Interviewer: What is the target?

Designer: An acylphosphatase-like domain-containing protein from Parabasalia, possibly just one domain of it. A nanobody meets it at a site made mostly of loops.

Interviewer: The target sequence is MSATAYFTFHGHVQYAMFRQTIMRGAIKRGIEAGATNCTDDKNKVIATFRGDRAKIDDLVKTIGSGEVLNSWKAQVTSYEENKEGKAIEEHEVTNQNVDTIKWPGEVEIYIC

The starting nanobody, numbered sequentially along its chain, is EVQLVESGGGLVQAGGSLRLSCVASGITSLPEFLAWYRQPPGNERDWVATILGDEPFYADSVKGRFTVSRDNAKNTLYLQMNSLEPEDTATYYCWDYEEDIWGQGTLVTVSS

A model of the two together, with the target as the first chain:
């Protein structure tokens, strides 16, 4: 059964390839995702996931583990699930555009 | 309008060194997120190095040979290229990630 879930991630999550890291994790699990940098807080990213709830929970637990996520040192310090959020197509970065965005470098992603 | 101008390219023998400069104008301070890319003849543009604030990141192919740095007083990004190889032959561009602005490029030719 497909679910839609909204999350806020806090930490070293802007300027760290974090949104790309989320998208790669989502693609690997066959779930849809979107993520947006919050302009009012450089330590805050909002995200929307759609797909199998168990796979969404697995990705979010992995992202939110407190471990360093990638070679740009992205790291989540806390997160919460929100009751509402943006539709995936309204996000800055999505499964559909992650490969067409000009990123400021290459990233080694450590999460599975 | 931010404008980026590269210089310092030229013809050099394998094993030699060059220092590239990228001068930024139309701004009050040098952007946080600056990168060097290169386009070998007949190929796509490849990432070389990025500097985020003062923290550098390098492509594996140049690690240990190239050094990216910034001089905020001169609004200038540098790329010191040592131990040059013929495979380093390319047009080198600087890129302001946040504004999505490229310089015109400076040609580096490394002869064997």
């Amino acid at each position: 059964m497909s679910a839609t879930a909204y999350f806020t991630f806090h930490g070293h999550v802007q300027y760290a390839m974090f949104r790309q890291t989320i998208m790669r994790g989502a693609i690997k699990r066959g779930i849809e995702a979107g993520a947006t940098n919050c302009t009012d807080d450089k330590n805050k990213v909002i995200a929307t996931f759609r797909g199998d709830r168990a796979k969404i929970d697995d990705l979010v637990k992995t992202i939110g583990s407190g471990e360093v996520l990638n070679s740009w040192k992205a790291q989540v310090t806390s997160y919460e699930e929100n009751k509402e959020g943006k539709a995936i197509e309204e996000h800055e970065v999505t499964n559909q555009n992650v490969d067409t965005i000009k990123w400021p470098g290459e990233v080694e992603i450590y999460i599975c | 309008e931010v404008q980026l101008v590269e210089s310092g390219g030229g013809l050099v023998q394998a094993g030699g060194s060059l220092r590239l400069s990228c001068v930024a104008s139309g701004i009050t301070s040098l952007p946080e997120f600056l990168a060097w890319y290169r386009q070998p003849p007949g190929n796509e543009r490849d990432w070389v190095a990025t500097i985020l604030g003062d923290e550098p990141f390098y492509a594996d192919s140049v690690k240990g040979r190239f050094t990216v740095s910034r001089d905020n007083a001169k609004n200038t990004l540098y790329l010191q290229m040592n131990s040059l190889e013929p495979e380093d032959t390319a047009t080198y561009y600087c890129w302001d990630y946040e504004e999505d602005i490229w310089g015109q490029g400076t040609l580096v030719t490394v002869s064997s």

What lines the site?

Designer: Mainly the target's Tyr15, Ser71, Trp72 and the stretch from Lys102 to Glu106. All structures and binding effects here are computed, not measured.

Interviewer: The first trial swaps nanobody residues in CDR1 and CDR3: Phe33Gln/Trp95Tyr.

Designer: Predicted affinity falls. Phe33 touches the target's Tyr15, Trp72 and Pro104, while Trp95 lies along its Lys102 to Pro104. The variant has no reliable placement, perhaps because both swaps reduce nonpolar surface.

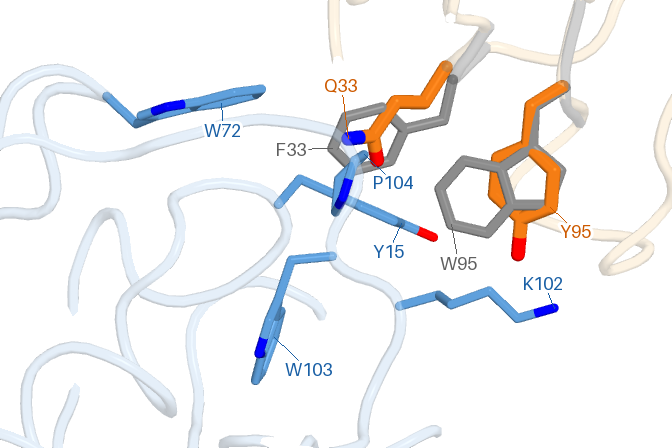
Phe33Gln/Trp95Tyr on the earlier pose near Tyr15, Trp72 and Pro104, with old side chains gray, new ones orange and target residues blue. Throughout, dashed lines are the polar contacts of just the one model drawn; the text counts only contacts that most of the models share.

Interviewer: What about Phe57Tyr/Tyr97His?

Designer: That is computed to be unfavorable. Originally, Phe57 in CDR2 rests against the target's Trp72, and Tyr97 in CDR3 against its Pro104. The new pose is too uncertain to explain the loss.

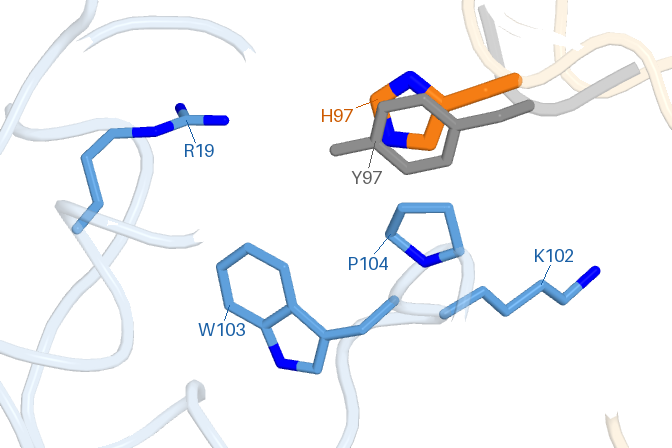
Tyr97His near the target's Trp103 and Pro104.

Interviewer: And Thr50Leu/Phe57Tyr, both in CDR2?

Designer: The modelled interaction gets weaker, with no dependable pose. Thr50 hydrogen-bonds to the backbone of the target's Pro104, and leucine has no hydroxyl to offer there.

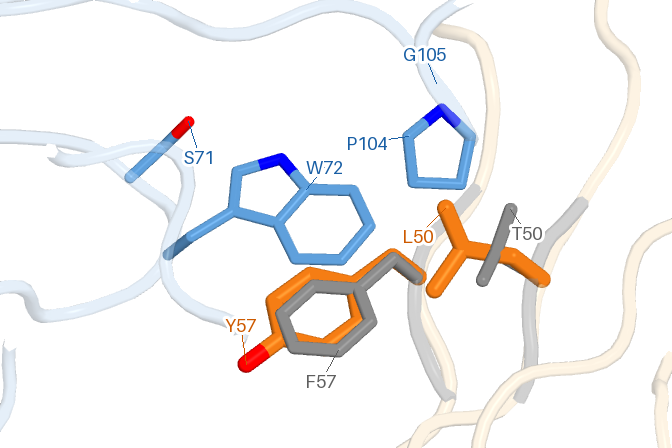
Thr50Leu/Phe57Tyr on the earlier pose, near the target's Trp72 and Pro104.

Interviewer: Phe33Trp/Thr50Asn?

Designer: It is predicted to destabilize the complex. Both original residues touch the target's Trp72 and Pro104. Larger replacements may crowd that space, though the geometry is unresolved.

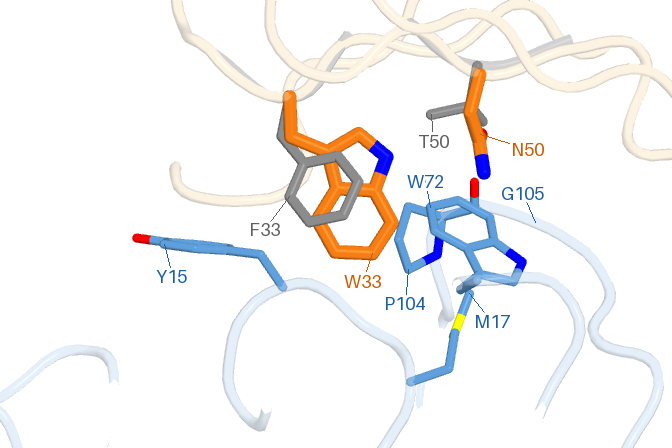
Phe33Trp/Thr50Asn on the earlier pose, near the target's Trp72 and Pro104.

Interviewer: How does Leu52Phe/Tyr97Arg fare?

Designer: Predicted affinity drops. Leu52 in CDR2 leans on the target's Tyr15, and Tyr97 gives its Pro104 an aromatic face that arginine lacks. Without a trustworthy pose, either swap could be responsible.

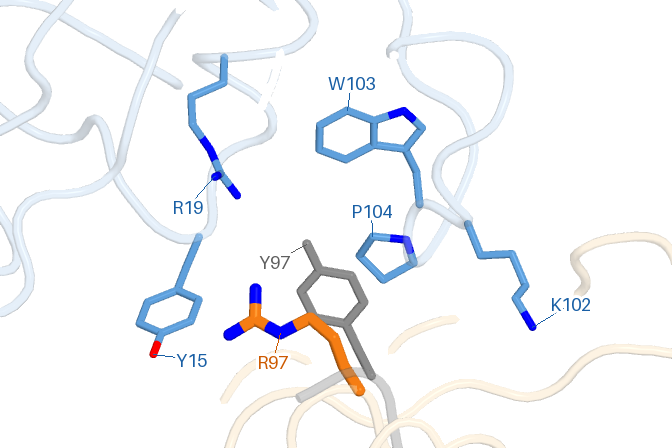
Tyr97Arg on the earlier pose, near the target's Arg19 and Pro104.

Interviewer: And Leu52Asn/Phe57Tyr?

Designer: The modelled interaction gets stronger, making this the current lead. Asn52 trades nonpolar contact with the target's Tyr15 for a hydrogen bond to its backbone, plausibly a better anchor. Tyr57 keeps the target's Trp72 contact, and framework Trp47 gains contact with Trp72 and Pro104.

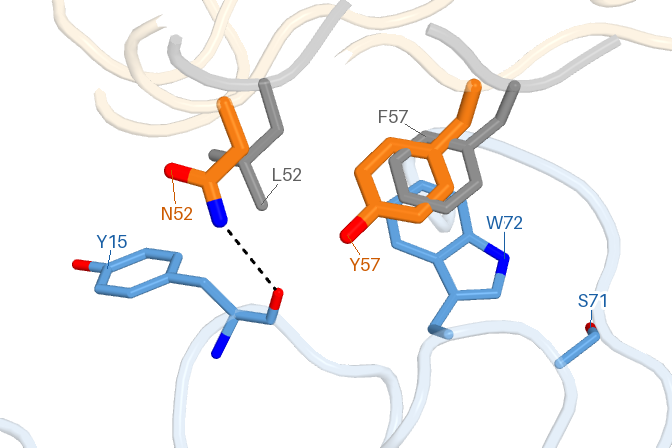
Leu52Asn/Phe57Tyr beside the target's Tyr15 and Trp72.

Interviewer: From there, Asn52Leu/Tyr57Leu?

Designer: Predicted affinity falls sharply. No clear pose emerges, but leucine cannot supply Asn52's hydrogen bond, and the ring facing the target's Trp72 is gone too.

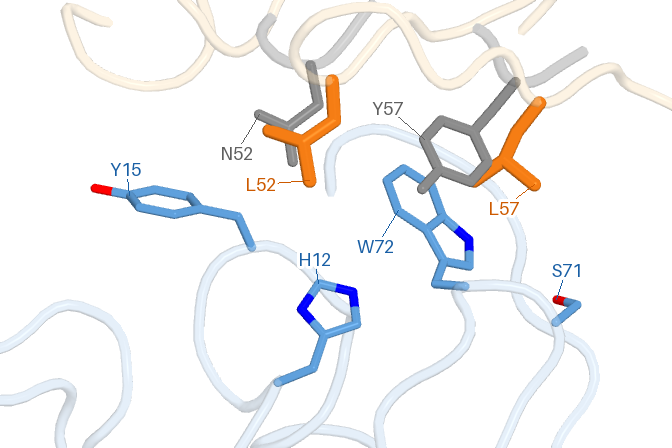
Asn52Leu/Tyr57Leu near the target's Tyr15 and Trp72.

Interviewer: Tyr57Arg/Tyr97Ser?

Designer: That is computed to be strongly unfavorable. It removes the rings meeting the target's Trp72 and Pro104 together, and the uncertain pose cannot separate their effects.

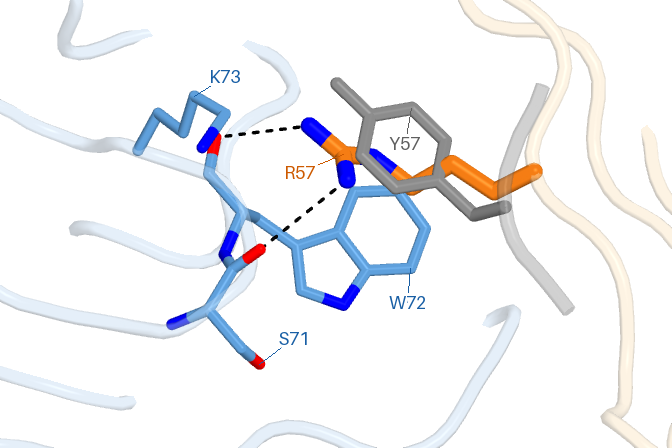
Tyr57Arg near the target's Ser71 and Trp72.

Interviewer: What does Glu55Leu/Tyr57Phe do?

Designer: It is predicted to destabilize the complex. Glu55 in CDR2 forms a salt bridge with the target's Lys73 at the start, but only grazes it in the current lead. Losing that charge might still matter, although the variant's placement is unclear.

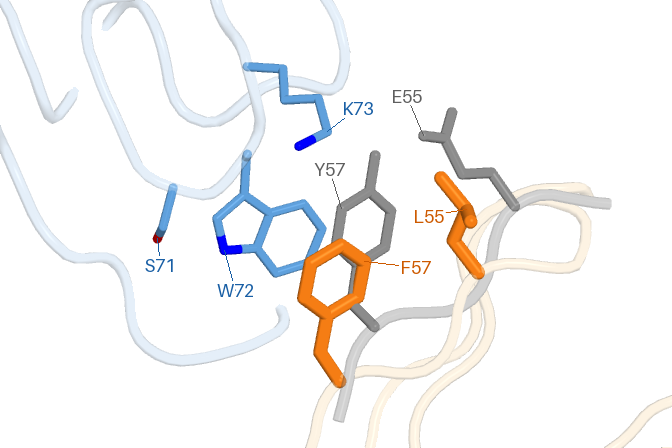
Glu55Leu/Tyr57Phe near the target's Trp72 and Lys73.

Interviewer: And Tyr57Asp/Tyr97Leu?

Designer: The modelled interaction gets much weaker, and no pose is convincing. Aspartate and leucine may be poor substitutes for the broad faces covering the target's Trp72 and Pro104.

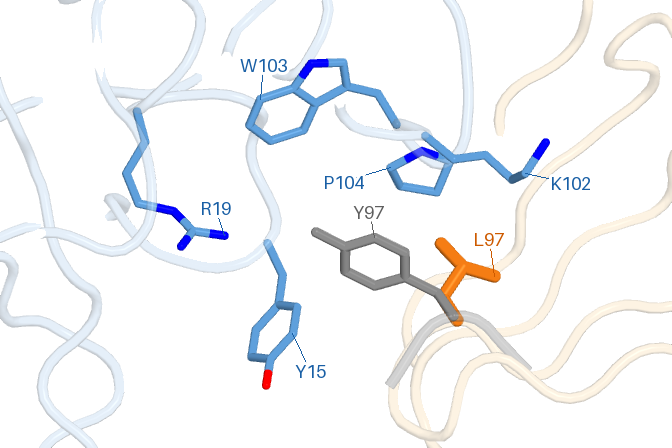
Tyr97Leu on the earlier pose, near the target's Trp103 and Pro104.

Interviewer: Tyr57Phe/Tyr97Phe?

Designer: Predicted affinity is essentially unchanged, so the current lead stays. The rings still meet the target's Trp72 and Pro104, suggesting that neither hydroxyl is essential here.

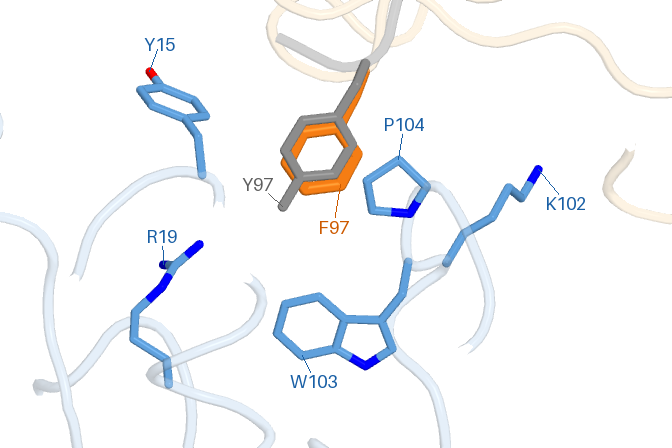
Tyr97Phe beside the target's Pro104.

Interviewer: What about Tyr97Trp/Glu98Asp in CDR3?

Designer: That is computed to be about neutral and is not kept. Trp97 adds contact with the target's Tyr15 and Trp103, plus a hydrogen bond to its Lys102 backbone. Asp98 preserves Glu98's hydrogen bond to Tyr15. The contacts don't explain why nothing is gained.

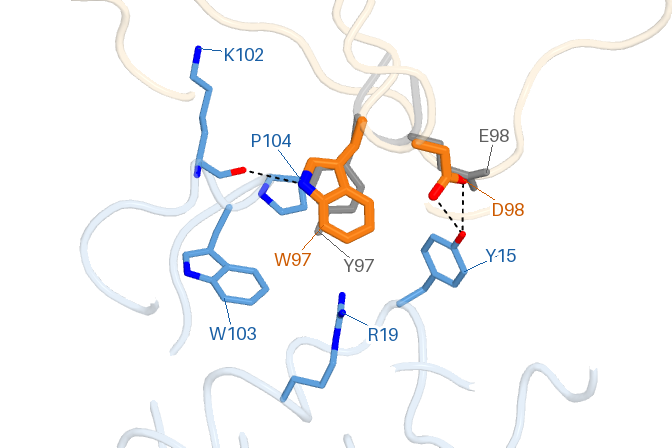
Tyr97Trp/Glu98Asp near the target's Tyr15, Lys102 and Pro104.

Interviewer: And Phe33Leu/Ala35Val in CDR1?

Designer: The pair is predicted to stabilize the complex and becomes the current lead. Leu33 keeps the target's Tyr15 and Pro104 but leaves its Trp72, as does the nanobody's Trp47. Val35 reaches Pro104, where alanine makes no steady contact, and framework Tyr37 meets the target's Lys102. Redistributing bulk may fit the proline more snugly.

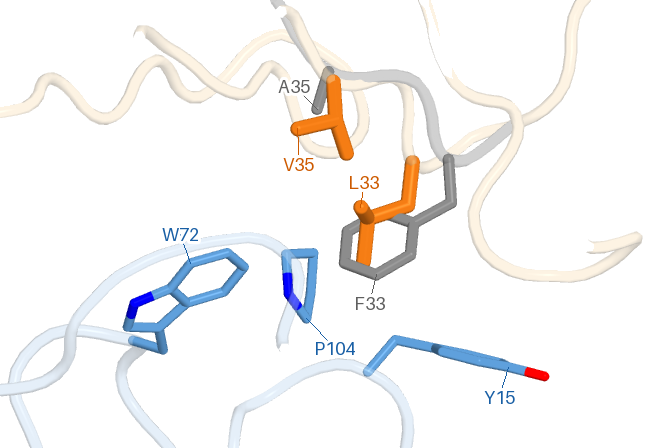
Phe33Leu/Ala35Val around the target's Tyr15, Trp72 and Pro104.

Interviewer: Leu33Phe/Tyr57Phe?

Designer: The modelled interaction weakens, although Phe33 regains the target's Trp72 and Phe57 still touches it. Since Tyr57Phe appears in a neutral pair earlier, I suspect leucine suits position 33 better alongside Val35.

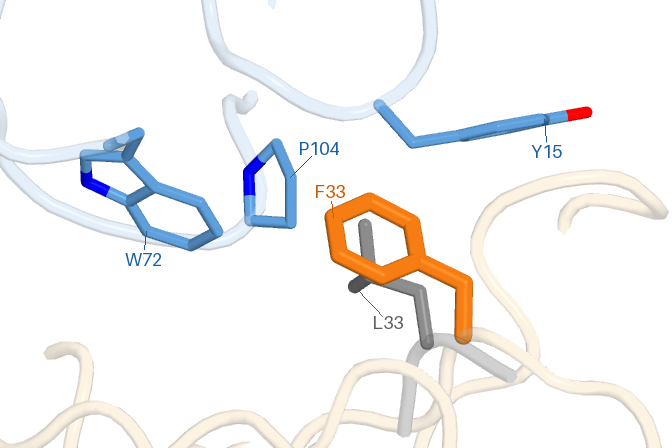
Leu33Phe beside the target's Tyr15, Trp72 and Pro104.

Interviewer: How about Thr50Ser/Tyr57Arg?

Designer: Predicted affinity rises, and this is now the current lead. Ser50 gives up the target's Trp72 but retains the Pro104 backbone bond. Arg57 lies against Trp72 and adds a hydrogen bond to the target's Ser71 backbone. The nanobody's Leu33 also reaches Trp72, and its Arg45 meets the target's Lys102. The earlier loss with Arg57 may therefore reflect its partner, Tyr97Ser, or the different background.

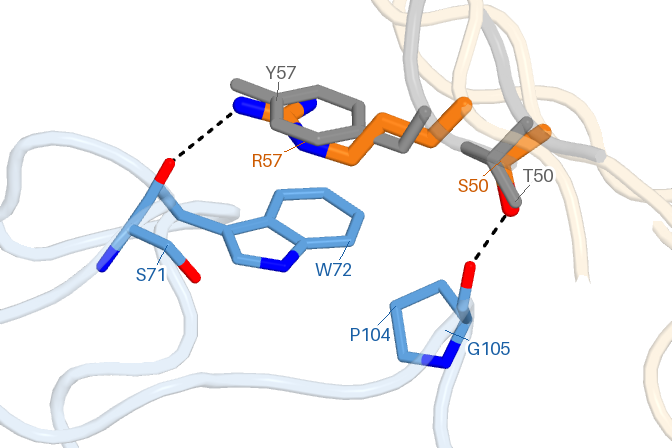
Thr50Ser/Tyr57Arg beside the target's Ser71, Trp72 and Pro104.

Interviewer: Asn52Gly/Glu98Trp?

Designer: That is predicted to destabilize the complex greatly. Gly52 loses the bond to the target's Tyr15 backbone and has no steady contact. Trp98 spreads beyond Tyr15 onto the target's Gln14, Asn37 and Thr39, but that extra surface does not rescue the pair.

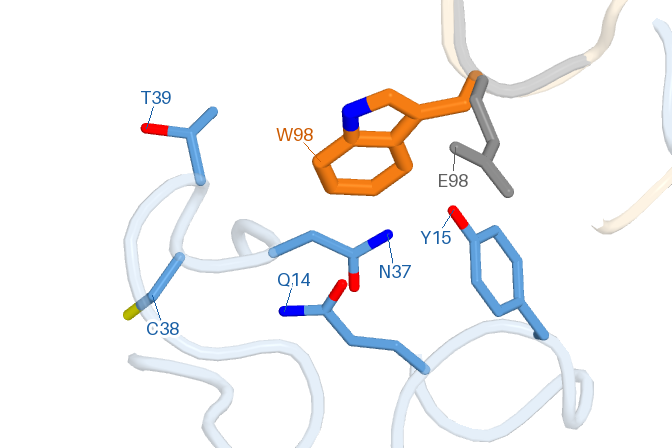
Glu98Trp near the target's Gln14, Tyr15, Asn37 and Thr39.

Interviewer: And Val35Ala/Arg57Lys?

Designer: It is computed to be unfavorable. Lys57 keeps arginine's contacts with the target's Ser71 and Trp72, whereas Ala35 only brushes Pro104. That points toward lost valine packing, though neither swap is isolated.

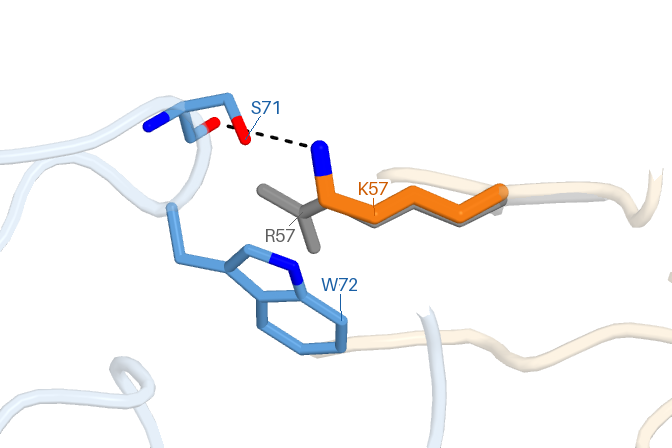
Arg57Lys beside the target's Ser71 and Trp72.

Interviewer: Leu33Phe/Arg57Glu?

Designer: Predicted affinity falls steeply. Phe33 has the same partners as leucine. Glu57 still touches the target's Trp72 but loses the Ser71 bond, probably because a carboxylate cannot donate to a backbone carbonyl. The nanobody's Arg45 and Trp95 also leave the target's Lys102 and Trp103, respectively, despite some gains elsewhere.

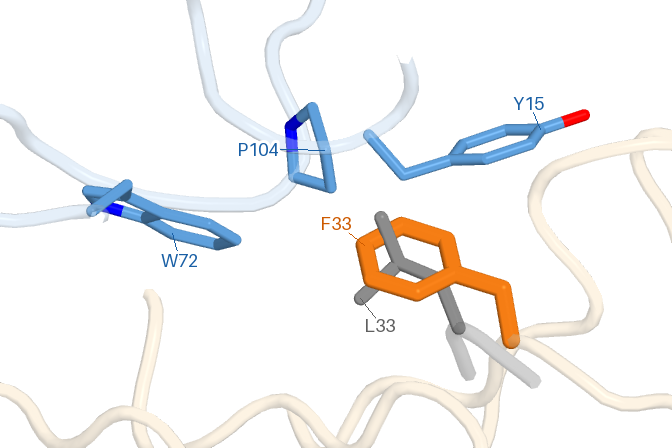
Leu33Phe among the target's Tyr15, Trp72 and Pro104.

Interviewer: Which design comes out best overall?

Designer: The one carrying Phe33Leu/Ala35Val/Thr50Ser/Leu52Asn/Phe57Arg, with a confidently modelled interface and predicted affinity far above the start. Its sequence is EVQLVESGGGLVQAGGSLRLSCVASGITSLPELLVWYRQPPGNERDWVASINGDEPRYADSVKGRFTVSRDNAKNTLYLQMNSLEPEDTATYYCWDYEEDIWGQGTLVTVSS

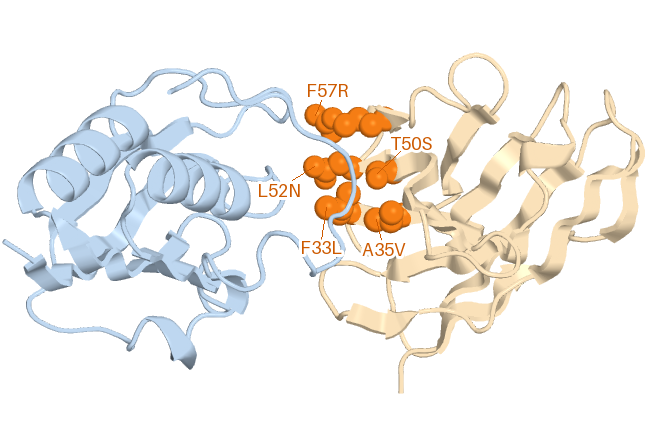
The whole final complex, with the target pale blue, the nanobody pale orange and side chains that differ from the start as orange spheres.

Interviewer: So what does this target want from a binder?

Designer: The predictions favor a close-fitting nonpolar surround for the target's Pro104: Leu33, Val35, framework Trp47 and a six-membered ring or indole at 97. In the final design, Tyr97 also hydrogen-bonds to the target's Arg19, Glu98 touches its Tyr15, and the nanobody's Tyr37 and Trp95 hold the Lys102 and Trp103 stretch.

They also favor hydrogen bonds to the target's backbone: small Ser50 to Pro104, Asn52 to Tyr15, and long, positive Arg57 to Ser71 while it covers Trp72.

Because the swaps come in pairs, individual effects remain inferences. Still, the predictions argue against acidic residues at 57, extra bulk at 50, losing asparagine at 52, returning to Phe33 beside Val35, and histidine or nonaromatic residues at 97.